A phenylalanine on one helix of the transcription antitermination protein NusB from Carnobacteriaceae marked the site considered here, together with a second phenylalanine on a nearby loop and a surround of mostly positive charges.

Target sequence: MSLSPLLNRHQIREKALQAIFQIRSNPELERDEAIKMALLSDLEDTDEQAALPNEPYLRNLVDGVLDNESAINEAFKPYLKKFKLERLAKADVIILQMATYEMVFANNEEVPQAVALNEAIELAKKYCEDSSRKFINGVLSNLMKEAKNLND

Starting minibinder, 93 residues: MPSERKELLRRFLRQLREFLNSPEFNKPYKELGISDDDEEVQYLFGAVAIDDGPEDEVTEEELEEVFEAFEAFLEKYGIEPPEELEEVMEELQ

Computed backbone of the complex, before any changes:
Amino acid sequence: MSLSPLLNRHQIREKALQAIFQIRSNPELERDEAIKMALLSDLEDTDEQAALPNEPYLRNLVDGVLDNESAINEAFKPYLKKFKLERLAKADVIILQMATYEMVFANNEEVPQAVALNEAIELAKKYCEDSSRKFINGVLSNLMKEAKNLND
Amino acid sequence: MPSERKELLRRFLRQLREFLNSPEFNKPYKELGISDDDEEVQYLFGAVAIDDGPEDEVTEEELEEVFEAFEAFLEKYGIEPPEELEEVMEELQ
Repeated sequence: MSLSPLLNRHQIREKALQAIFQIRSNPELERDEAIKMALLSDLEDTDEQAALPNEPYLRNLVDGVLDNESAINEAFKPYLKKFKLERLAKADVIILQMATYEMVFANNEEVPQAVALNEAIELAKKYCEDSSRKFINGVLSNLMKEAKNLND
Repeated sequence: MPSERKELLRRFLRQLREFLNSPEFNKPYKELGISDDDEEVQYLFGAVAIDDGPEDEVTEEELEEVFEAFEAFLEKYGIEPPEELEEVMEELQ
């Protein structure tokens, strides 16, 4: 009998973070395999044979970040001020990229900017130091302010 | 090899990172209502968020700027640093 895990949107974001982290840490790892590994990471031994769910939202996050990385980076980089992107921890960068993707680039599913920000902070609570979480909050808050200013 | 002052500044940065992630900082930070997008704290959080790989990637001048920014932060908000961090800061003066 095959059982699929039930994932809410926050859990799917955690799987996207894990998959992107693995892809960047392992250059030979294919996207499909990284996504599979992230989905399997929480399963018990008896669940290894379960058919993995088709998670279009997970695929969209992973592909969206990886396929649009340059544009995403250019969107939040001004709010890093003098700090260079390549000197940030990998998890910090991925969280910034995922949140920026959802706030600015994910046209086929509108996520309110406040939701994208809050979800980034929840990921940072689990995967980052408190100082990094506060830095991420400041960066993304300023990105949101810039979008608000441009609307008039 | 880094200079004696640069090594002391790196020790300061490590202890600053430890402090900014401690209850001794986080409790008064929250009680004072300091916003994460406040320019001064944003700079400090950014400074300790940097993945400082090879030790020669951060200049002594950049480290001095962080030290000066933290001194200004303490003067503005009055948060008390731990004794070990105070000792490093005194040596840097």

Nothing was assayed, and every structure and effect on binding was predicted by a model.

In the starting design, the binder's third helix lay against those two target rings, F135 and F83. Its first helix met target E129, D130 and S131, its second met target K134, and its loops reached target R87, N137 and K145. Each variant was made from, and compared with, the best design so far, called the template.

## Variant 1: D51S

Binder D51, in a loop, formed a backbone-to-backbone hydrogen bond with target R87. Its mutation to serine was predicted to be neutral, and the starting design remained the template. S51 made no lasting contact with the target, suggesting that the backbone bond was dispensable or that small shifts elsewhere made up for it.

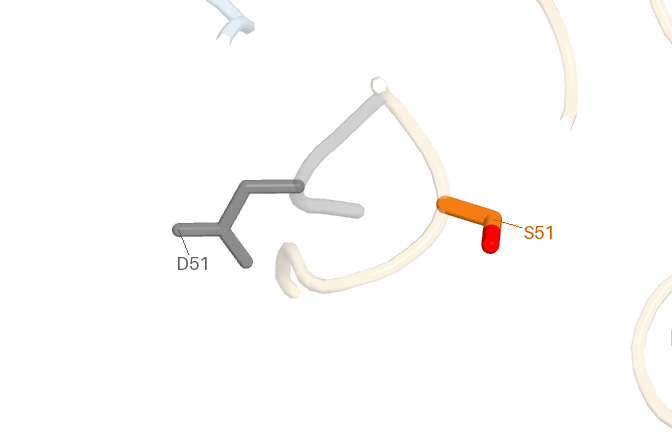
D51S, with the old binder laid onto the new pose, the old side chain gray and the new one orange; target residues, blue in close-ups, were too distant to draw. Throughout, dashed lines are the polar contacts of just the one model drawn; the text follows the consensus of the predictions, so the two can differ.

## Variant 2: D36H, A49E, E62N

Binder loop residue D36 rested against target K134 and N137 and hydrogen-bonded to the latter. A49, in helix 3, grazed target R87, L88, A89, D92, S132 and F135, while E62, in helix 4, had no stable partner. The three mutations were predicted to be strongly deleterious. No reliable complex emerged, so contacts could not explain the result. A glutamate at position 49 may have been crowded and repelled by target D92, but its effect was not isolated.

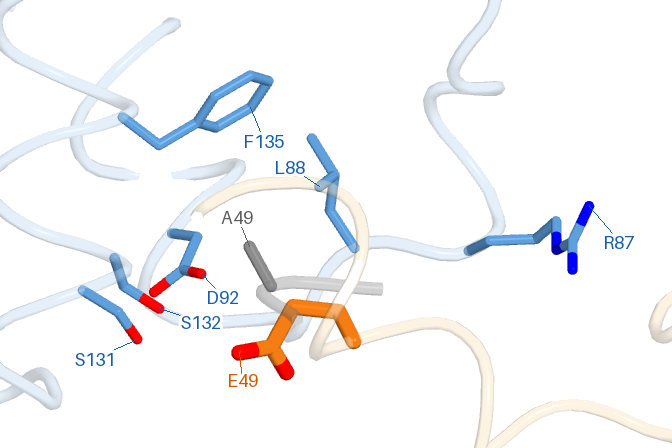
A49E, with the variant laid onto the earlier design's pose, among target R87, L88, D92, S131, S132 and F135.

## Variant 3: Y29L, F45L, A47T

Binder Y29, in helix 2, leaned on target K134. In helix 3, F45 covered target S131, K134 and F135, and A47 sat against target F83. Mutating all three gave a much poorer predicted binder. L45 kept the same partners, but L29 lost its contact, T47 only brushed F83, and binder I50 and D51 lost contacts with target R87. Threonine, branched close to the backbone, may have fitted this helical position badly, although the other mutations could have contributed.

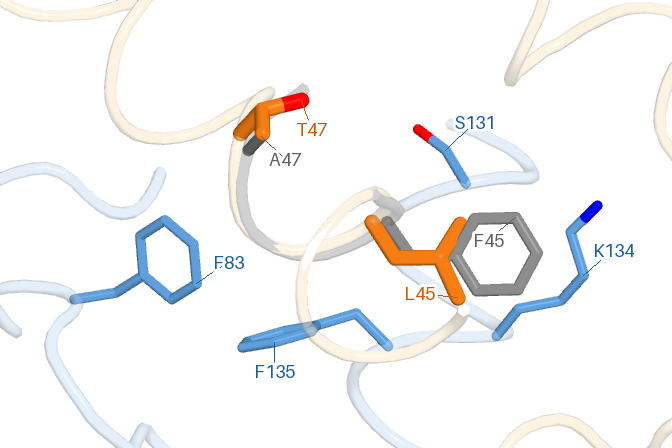
F45L and A47T beside target F83, S131, K134 and F135.

## Variant 4: D36Y, F45I, E62Y

These mutations replaced binder D36, which met target K134 and N137, F45, which met target S131, K134 and F135, and the unengaged E62. The combination was computed to be highly unfavorable. The binder could not be placed with confidence, leaving the cause open. A bulky ring in place of the short aspartate and a β-branched isoleucine within the contact helix were both plausible burdens.

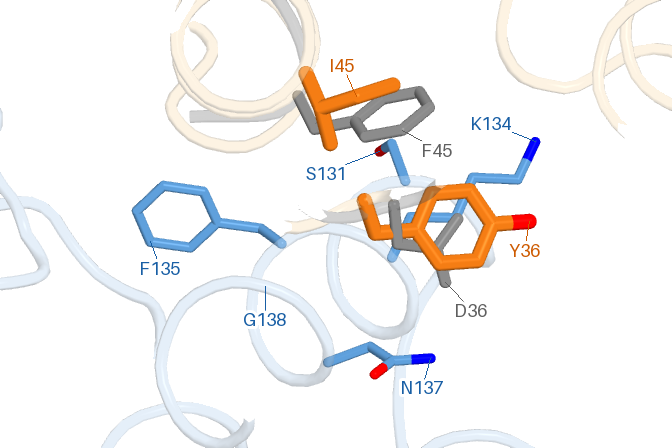
F45I and D36Y with target S131, K134, F135, N137 and G138.

## Variant 5: E39Q, Q42F, E57Q

Binder Q42, in helix 3, lay over target F135 and G138 and hydrogen-bonded to the F135 backbone. E39 and E57 made only glancing contact with target K81 and R87, respectively. This set was predicted to be very harmful, and it yielded no trustworthy binding geometry. Phenylalanine could not have supplied the amide's hydrogen bond, and removing two negative charges may have lessened attraction to this basic surface.

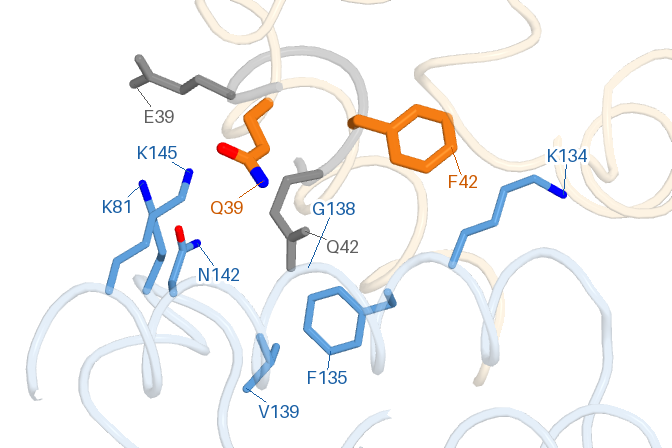
Q42F and E39Q, with the variant laid onto the earlier design's pose, near target K81, F135, G138 and V139.

## Variant 6: K30D

Binder K30, in helix 2, had no persistent contact with the target. Reversing its charge was predicted to be beneficial, and K30D entered the template. D30 came just within reach of target K134, while binder Y43 ceased to rest on target K82. With so little direct contact, the gain was probably electrostatic, since a negative charge had replaced a positive one near a target lysine.

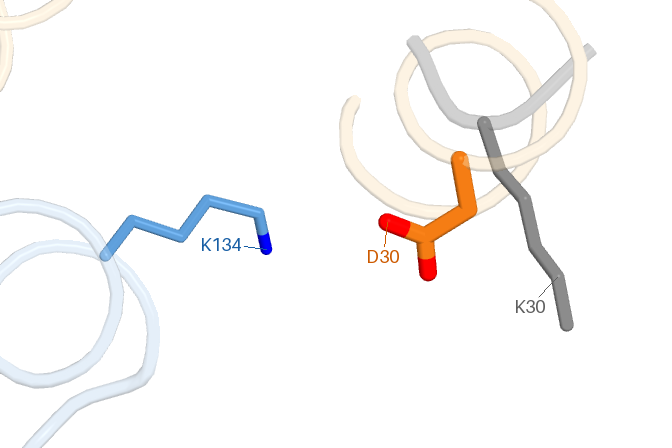
K30D and target K134.

## Variant 7: V48A

Binder V48, in helix 3, lightly touched target S131. Trimming it to alanine was predicted to be harmless, though it brought no clear gain and was not kept. A48 touched S131 just as lightly, so the valine's extra methyl groups appeared to add little.

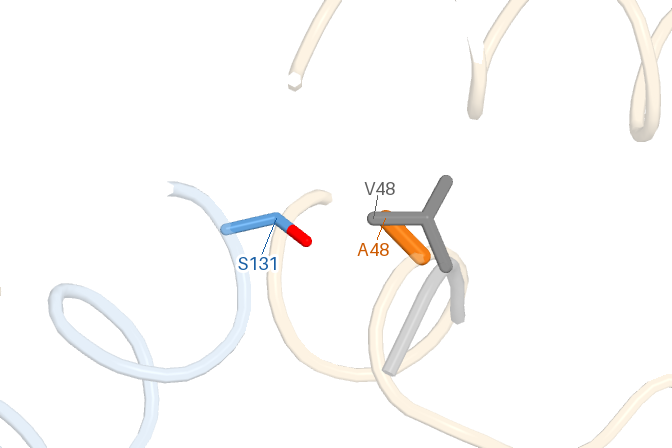
V48A next to target S131.

## Variant 8: Y43I, F45L, V58S

Binder Y43, in helix 3, lay against target F83, F45 covered target S131, K134 and F135, and loop residue V58 skimmed target R87. The variant was a better predicted binder, and all three mutations joined K30D in the template. I43 only grazed F83, L45 retained the phenylalanine's partners, and S58 stayed at the edge of R87. Binder N26 gained a hydrogen bond to target D130.

Smaller side chains may have let helix 3 settle more comfortably, but no single mutation could be credited. F45L had also appeared in variant 3, so that loss probably depended on the accompanying residues.

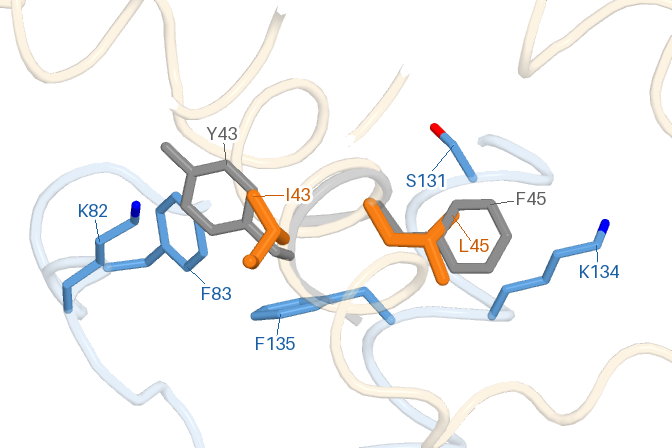
F45L and Y43I with target K82, F83, S131, K134 and F135.

## Variant 9: D36S

Binder D36 still contacted target K134 and hydrogen-bonded to target N137. Serine in its place was computed to be unfavorable. S36 kept a hydrogen bond to N137 and added one to the backbone of target G138, but no longer lay against K134. The extra bond apparently did not repay the loss of close contact and of a negative charge beside the lysine.

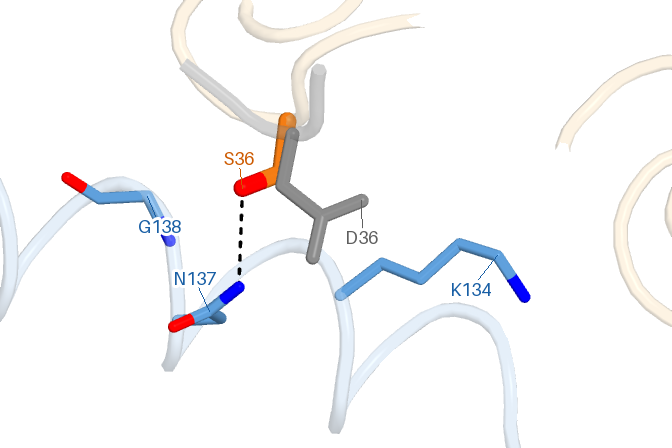
D36S with target K134, N137 and G138.

## Variant 10: L20Y, D36I, G46L

Binder L20, in helix 1, brushed target S131, D36 engaged target K134 and N137, and G46, in helix 3, just reached target F83 and F135. Together, the mutations were predicted to be severely deleterious. Y20 found no partner, I36 lay against target K134, N137 and G138 without a hydrogen bond, and L46 pressed on target L80, K81, F83 and F135. Meanwhile, binder N21 lost its bond to the target D130 backbone and Q42 came off F135. The leucine may have wedged the helix away despite its added contacts, although losing D36 could also have mattered.

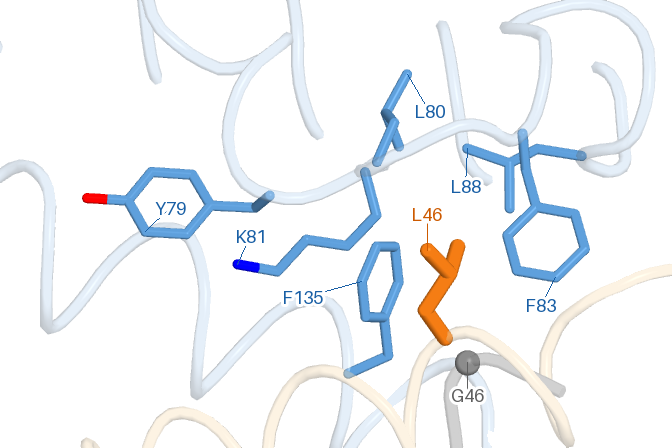
G46L among target Y79, L80, K81, F83, L88 and F135.

## Variant 11: Q42Y, D52Q, E57D

In the template, binder Q42 lay over target F135 and G138, while loop residue D52 skimmed target R87 and E57 formed a salt bridge with it. The mutations produced a poorer predicted binder. Y42 kept the glutamine's partners, reached target K81 and hydrogen-bonded to the target Y79 backbone. Q52 bonded to target E129, and D57 kept the salt bridge. However, binder D36 no longer nestled against target K134 and N137, nor A47 against F83, suggesting that the new interactions came at the cost of the existing fit.

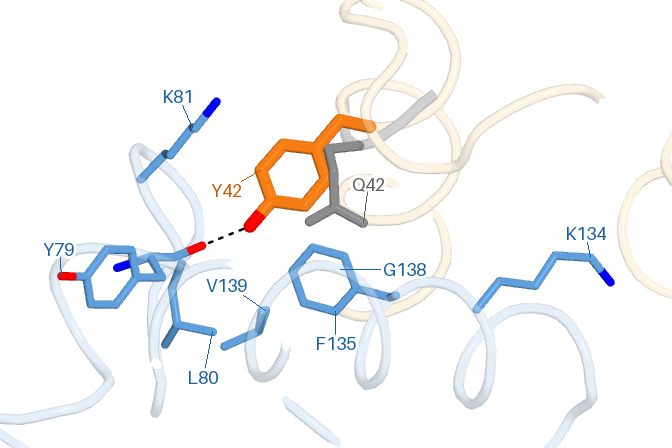
Q42Y with target Y79, K81, F135, G138 and their neighbors.

## Variant 12: A47G

The methyl group of binder A47 rested on target F83. Its removal was predicted to be neutral, and the template kept alanine. G47 made only faint contact with the ring, perhaps at little cost because binder I50 also covered F83.

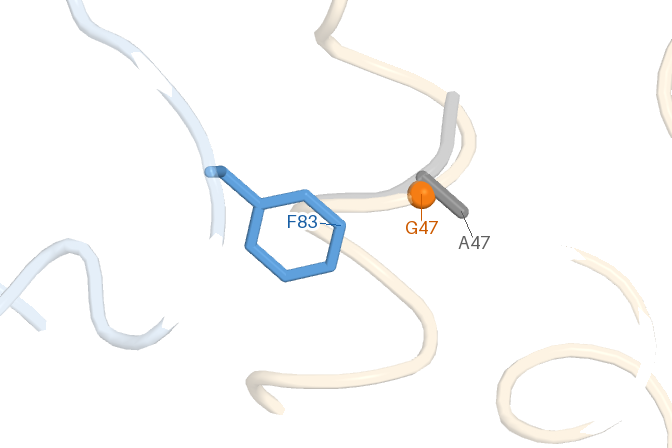
A47G beside target F83.

## Variant 13: Q42N

Binder Q42, lying over target F135 and G138, was shortened by one methylene group. The mutation was predicted to be very harmful. N42 scarcely reached target K81, F83 and F135, and binder N26 lost its hydrogen bond to target D130. Because the amide was retained, reach was the likely issue: a target glycine leaves a hollow on a helix that a longer side chain can fill.

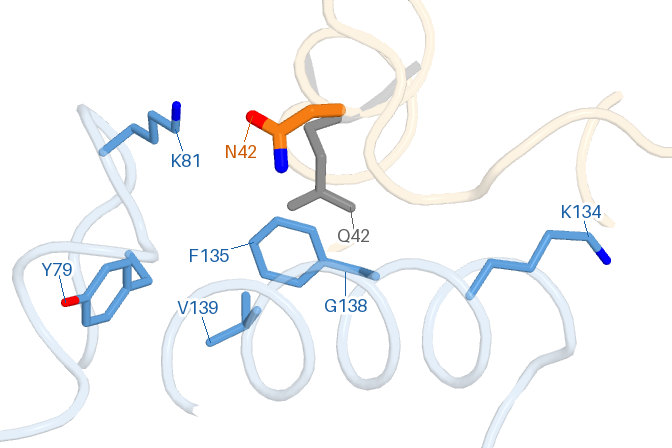
Q42N with target Y79, K81, K134, F135, G138 and V139.

## Variant 14: L45A, A47G, D52P

Binder L45 covered target S131, K134 and F135, A47 met target F83, and D52 lay at the fringe of target R87. The variant was computed to be neither favorable nor unfavorable and was not adopted. A45 still contacted K134 and F135, G47 grazed F83, and P52 had no regular partner. Binder Q42 gained a hydrogen bond to the K134 backbone, which may have offset the lost bulk.

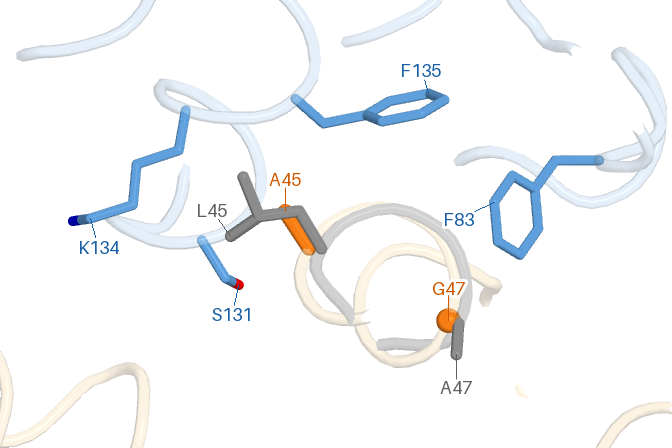
L45A and A47G with target F83, S131, K134 and F135.

## Variant 15: N21D, D37N, D51Y

Binder N21, in helix 1, hydrogen-bonded to target E129 and S131 and to the backbone of D130 and S131. D37 formed a salt bridge with target K145, and D51 bonded through its backbone to target R87. This variant was a far poorer predicted binder. D21 lost the hydrogen bonds and placed a negative charge near E129. N37 exchanged the salt bridge for contacts with target G138 and N142, and Y51 lay on target F83 and R87. Turning a hydrogen-bond donor into a repelling carboxylate at position 21 was the likeliest cause, though it was not tested alone.

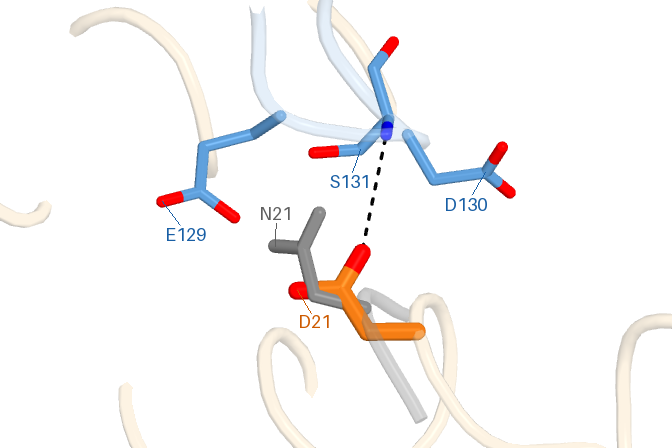
N21D with target E129, D130 and S131.

## Variant 16: E65L

Binder E65, in helix 4, formed a salt bridge with target K82. Leucine here was predicted to be deleterious. L65 made only marginal contact with the lysine, and the bond between binder N26 and target D130 also disappeared. A nonpolar side chain presumably could not replace the charge pairing.

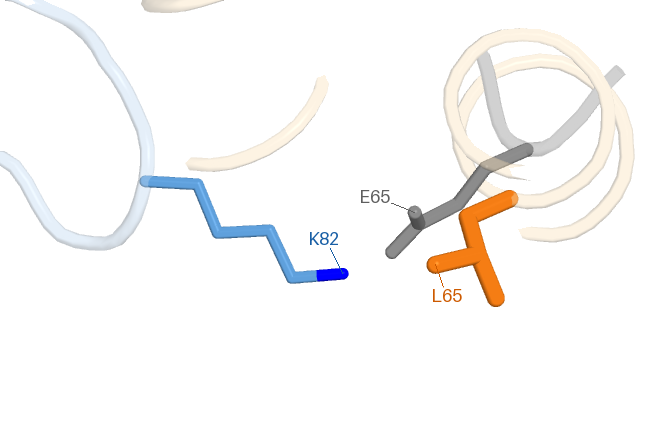
E65L and target K82.

## Variant 17: Y29L

Binder Y29, which leaned on target K134, was now mutated alone. The change was predicted to be harmless, and the template stayed as it was. L29 did not engage the target, but binder Q42 bonded to the K134 backbone and E62 paired with target R87. The ring therefore seemed dispensable in this template.

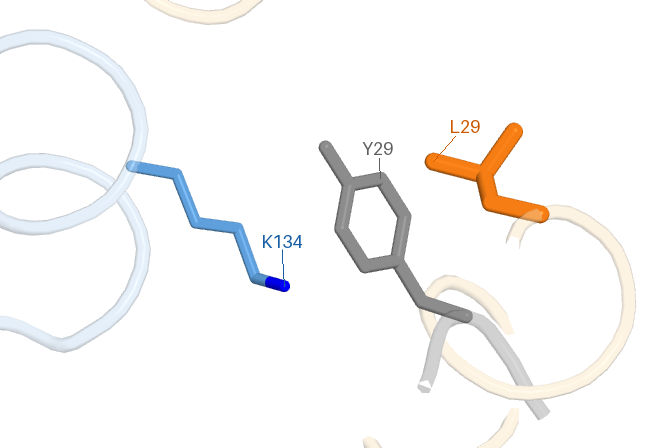
Y29L near target K134.

## Variant 18: N26M, D52N, E65I

Binder N26, in helix 2, hydrogen-bonded to target D130 and K134, D52 skimmed target R87, and E65 paired with target K82. The combination was computed to be unfavorable. M26 touched the same partners without hydrogen bonds, N52 remained peripheral, and I65 hardly reached K82, although binder D30 gained a salt bridge with K134. Loss of the K82 pairing probably contributed, as in variant 16, but the mutations could not be separated.

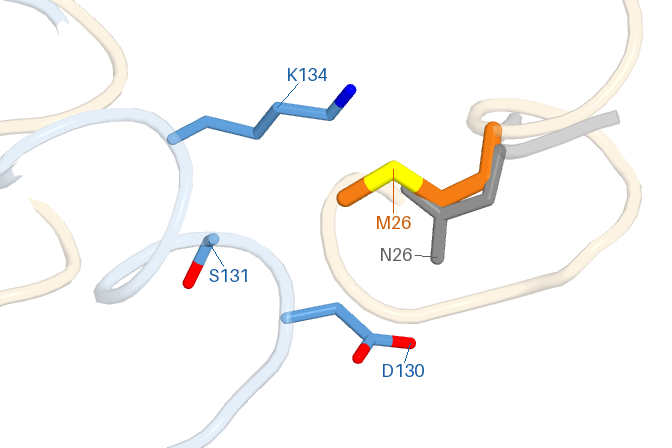
N26M with target D130, S131 and K134.

## The resulting design

The best predicted binder overall was variant 8, which carried K30D, Y43I, F45L and V58S.

Final sequence: MPSERKELLRRFLRQLREFLNSPEFNKPYDELGISDDDEEVQILLGAVAIDDGPEDESTEEELEEVFEAFEAFLEKYGIEPPEELEEVMEELQ

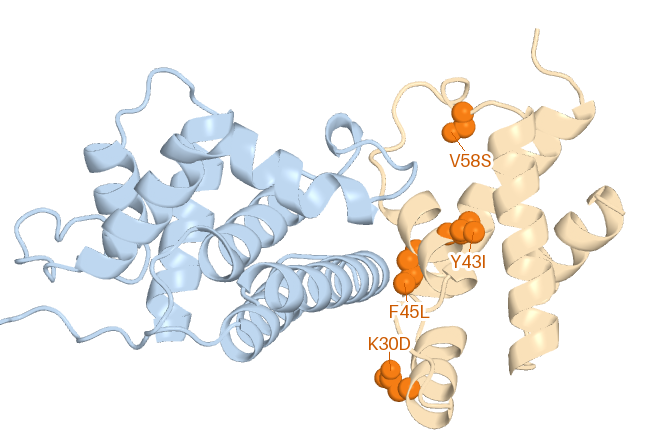
The whole final complex, with the target pale blue, the binder pale orange and the side chains that differ from the start as orange spheres.

The predictions favored a helix of modestly sized side chains lying across target F83 and F135. Binder position 42 was best served by glutamine, long enough to reach target F135 and G138, and position 21 by asparagine, able to hydrogen-bond with target E129 to S131. Leucine suited position 45, with alanine tolerated in one combination. Small residues at 46, 47 and 49 and the unvaried I50 completed this face, while positions 29, 48 and 51 each accepted a smaller side chain.

Around that center, the predictions favored acidic binder residues facing the target's basic ones: D30 and D36 near K134, E65 at K82 and, on less direct evidence, D37 at K145 and E57 at R87. They disfavored shortening Q42 or giving up the carboxylates at 36 and 65. Judging only from combined mutations, they also argued against a negative charge at 21 or 49, an aromatic ring at 42, and added bulk at 46 or 47.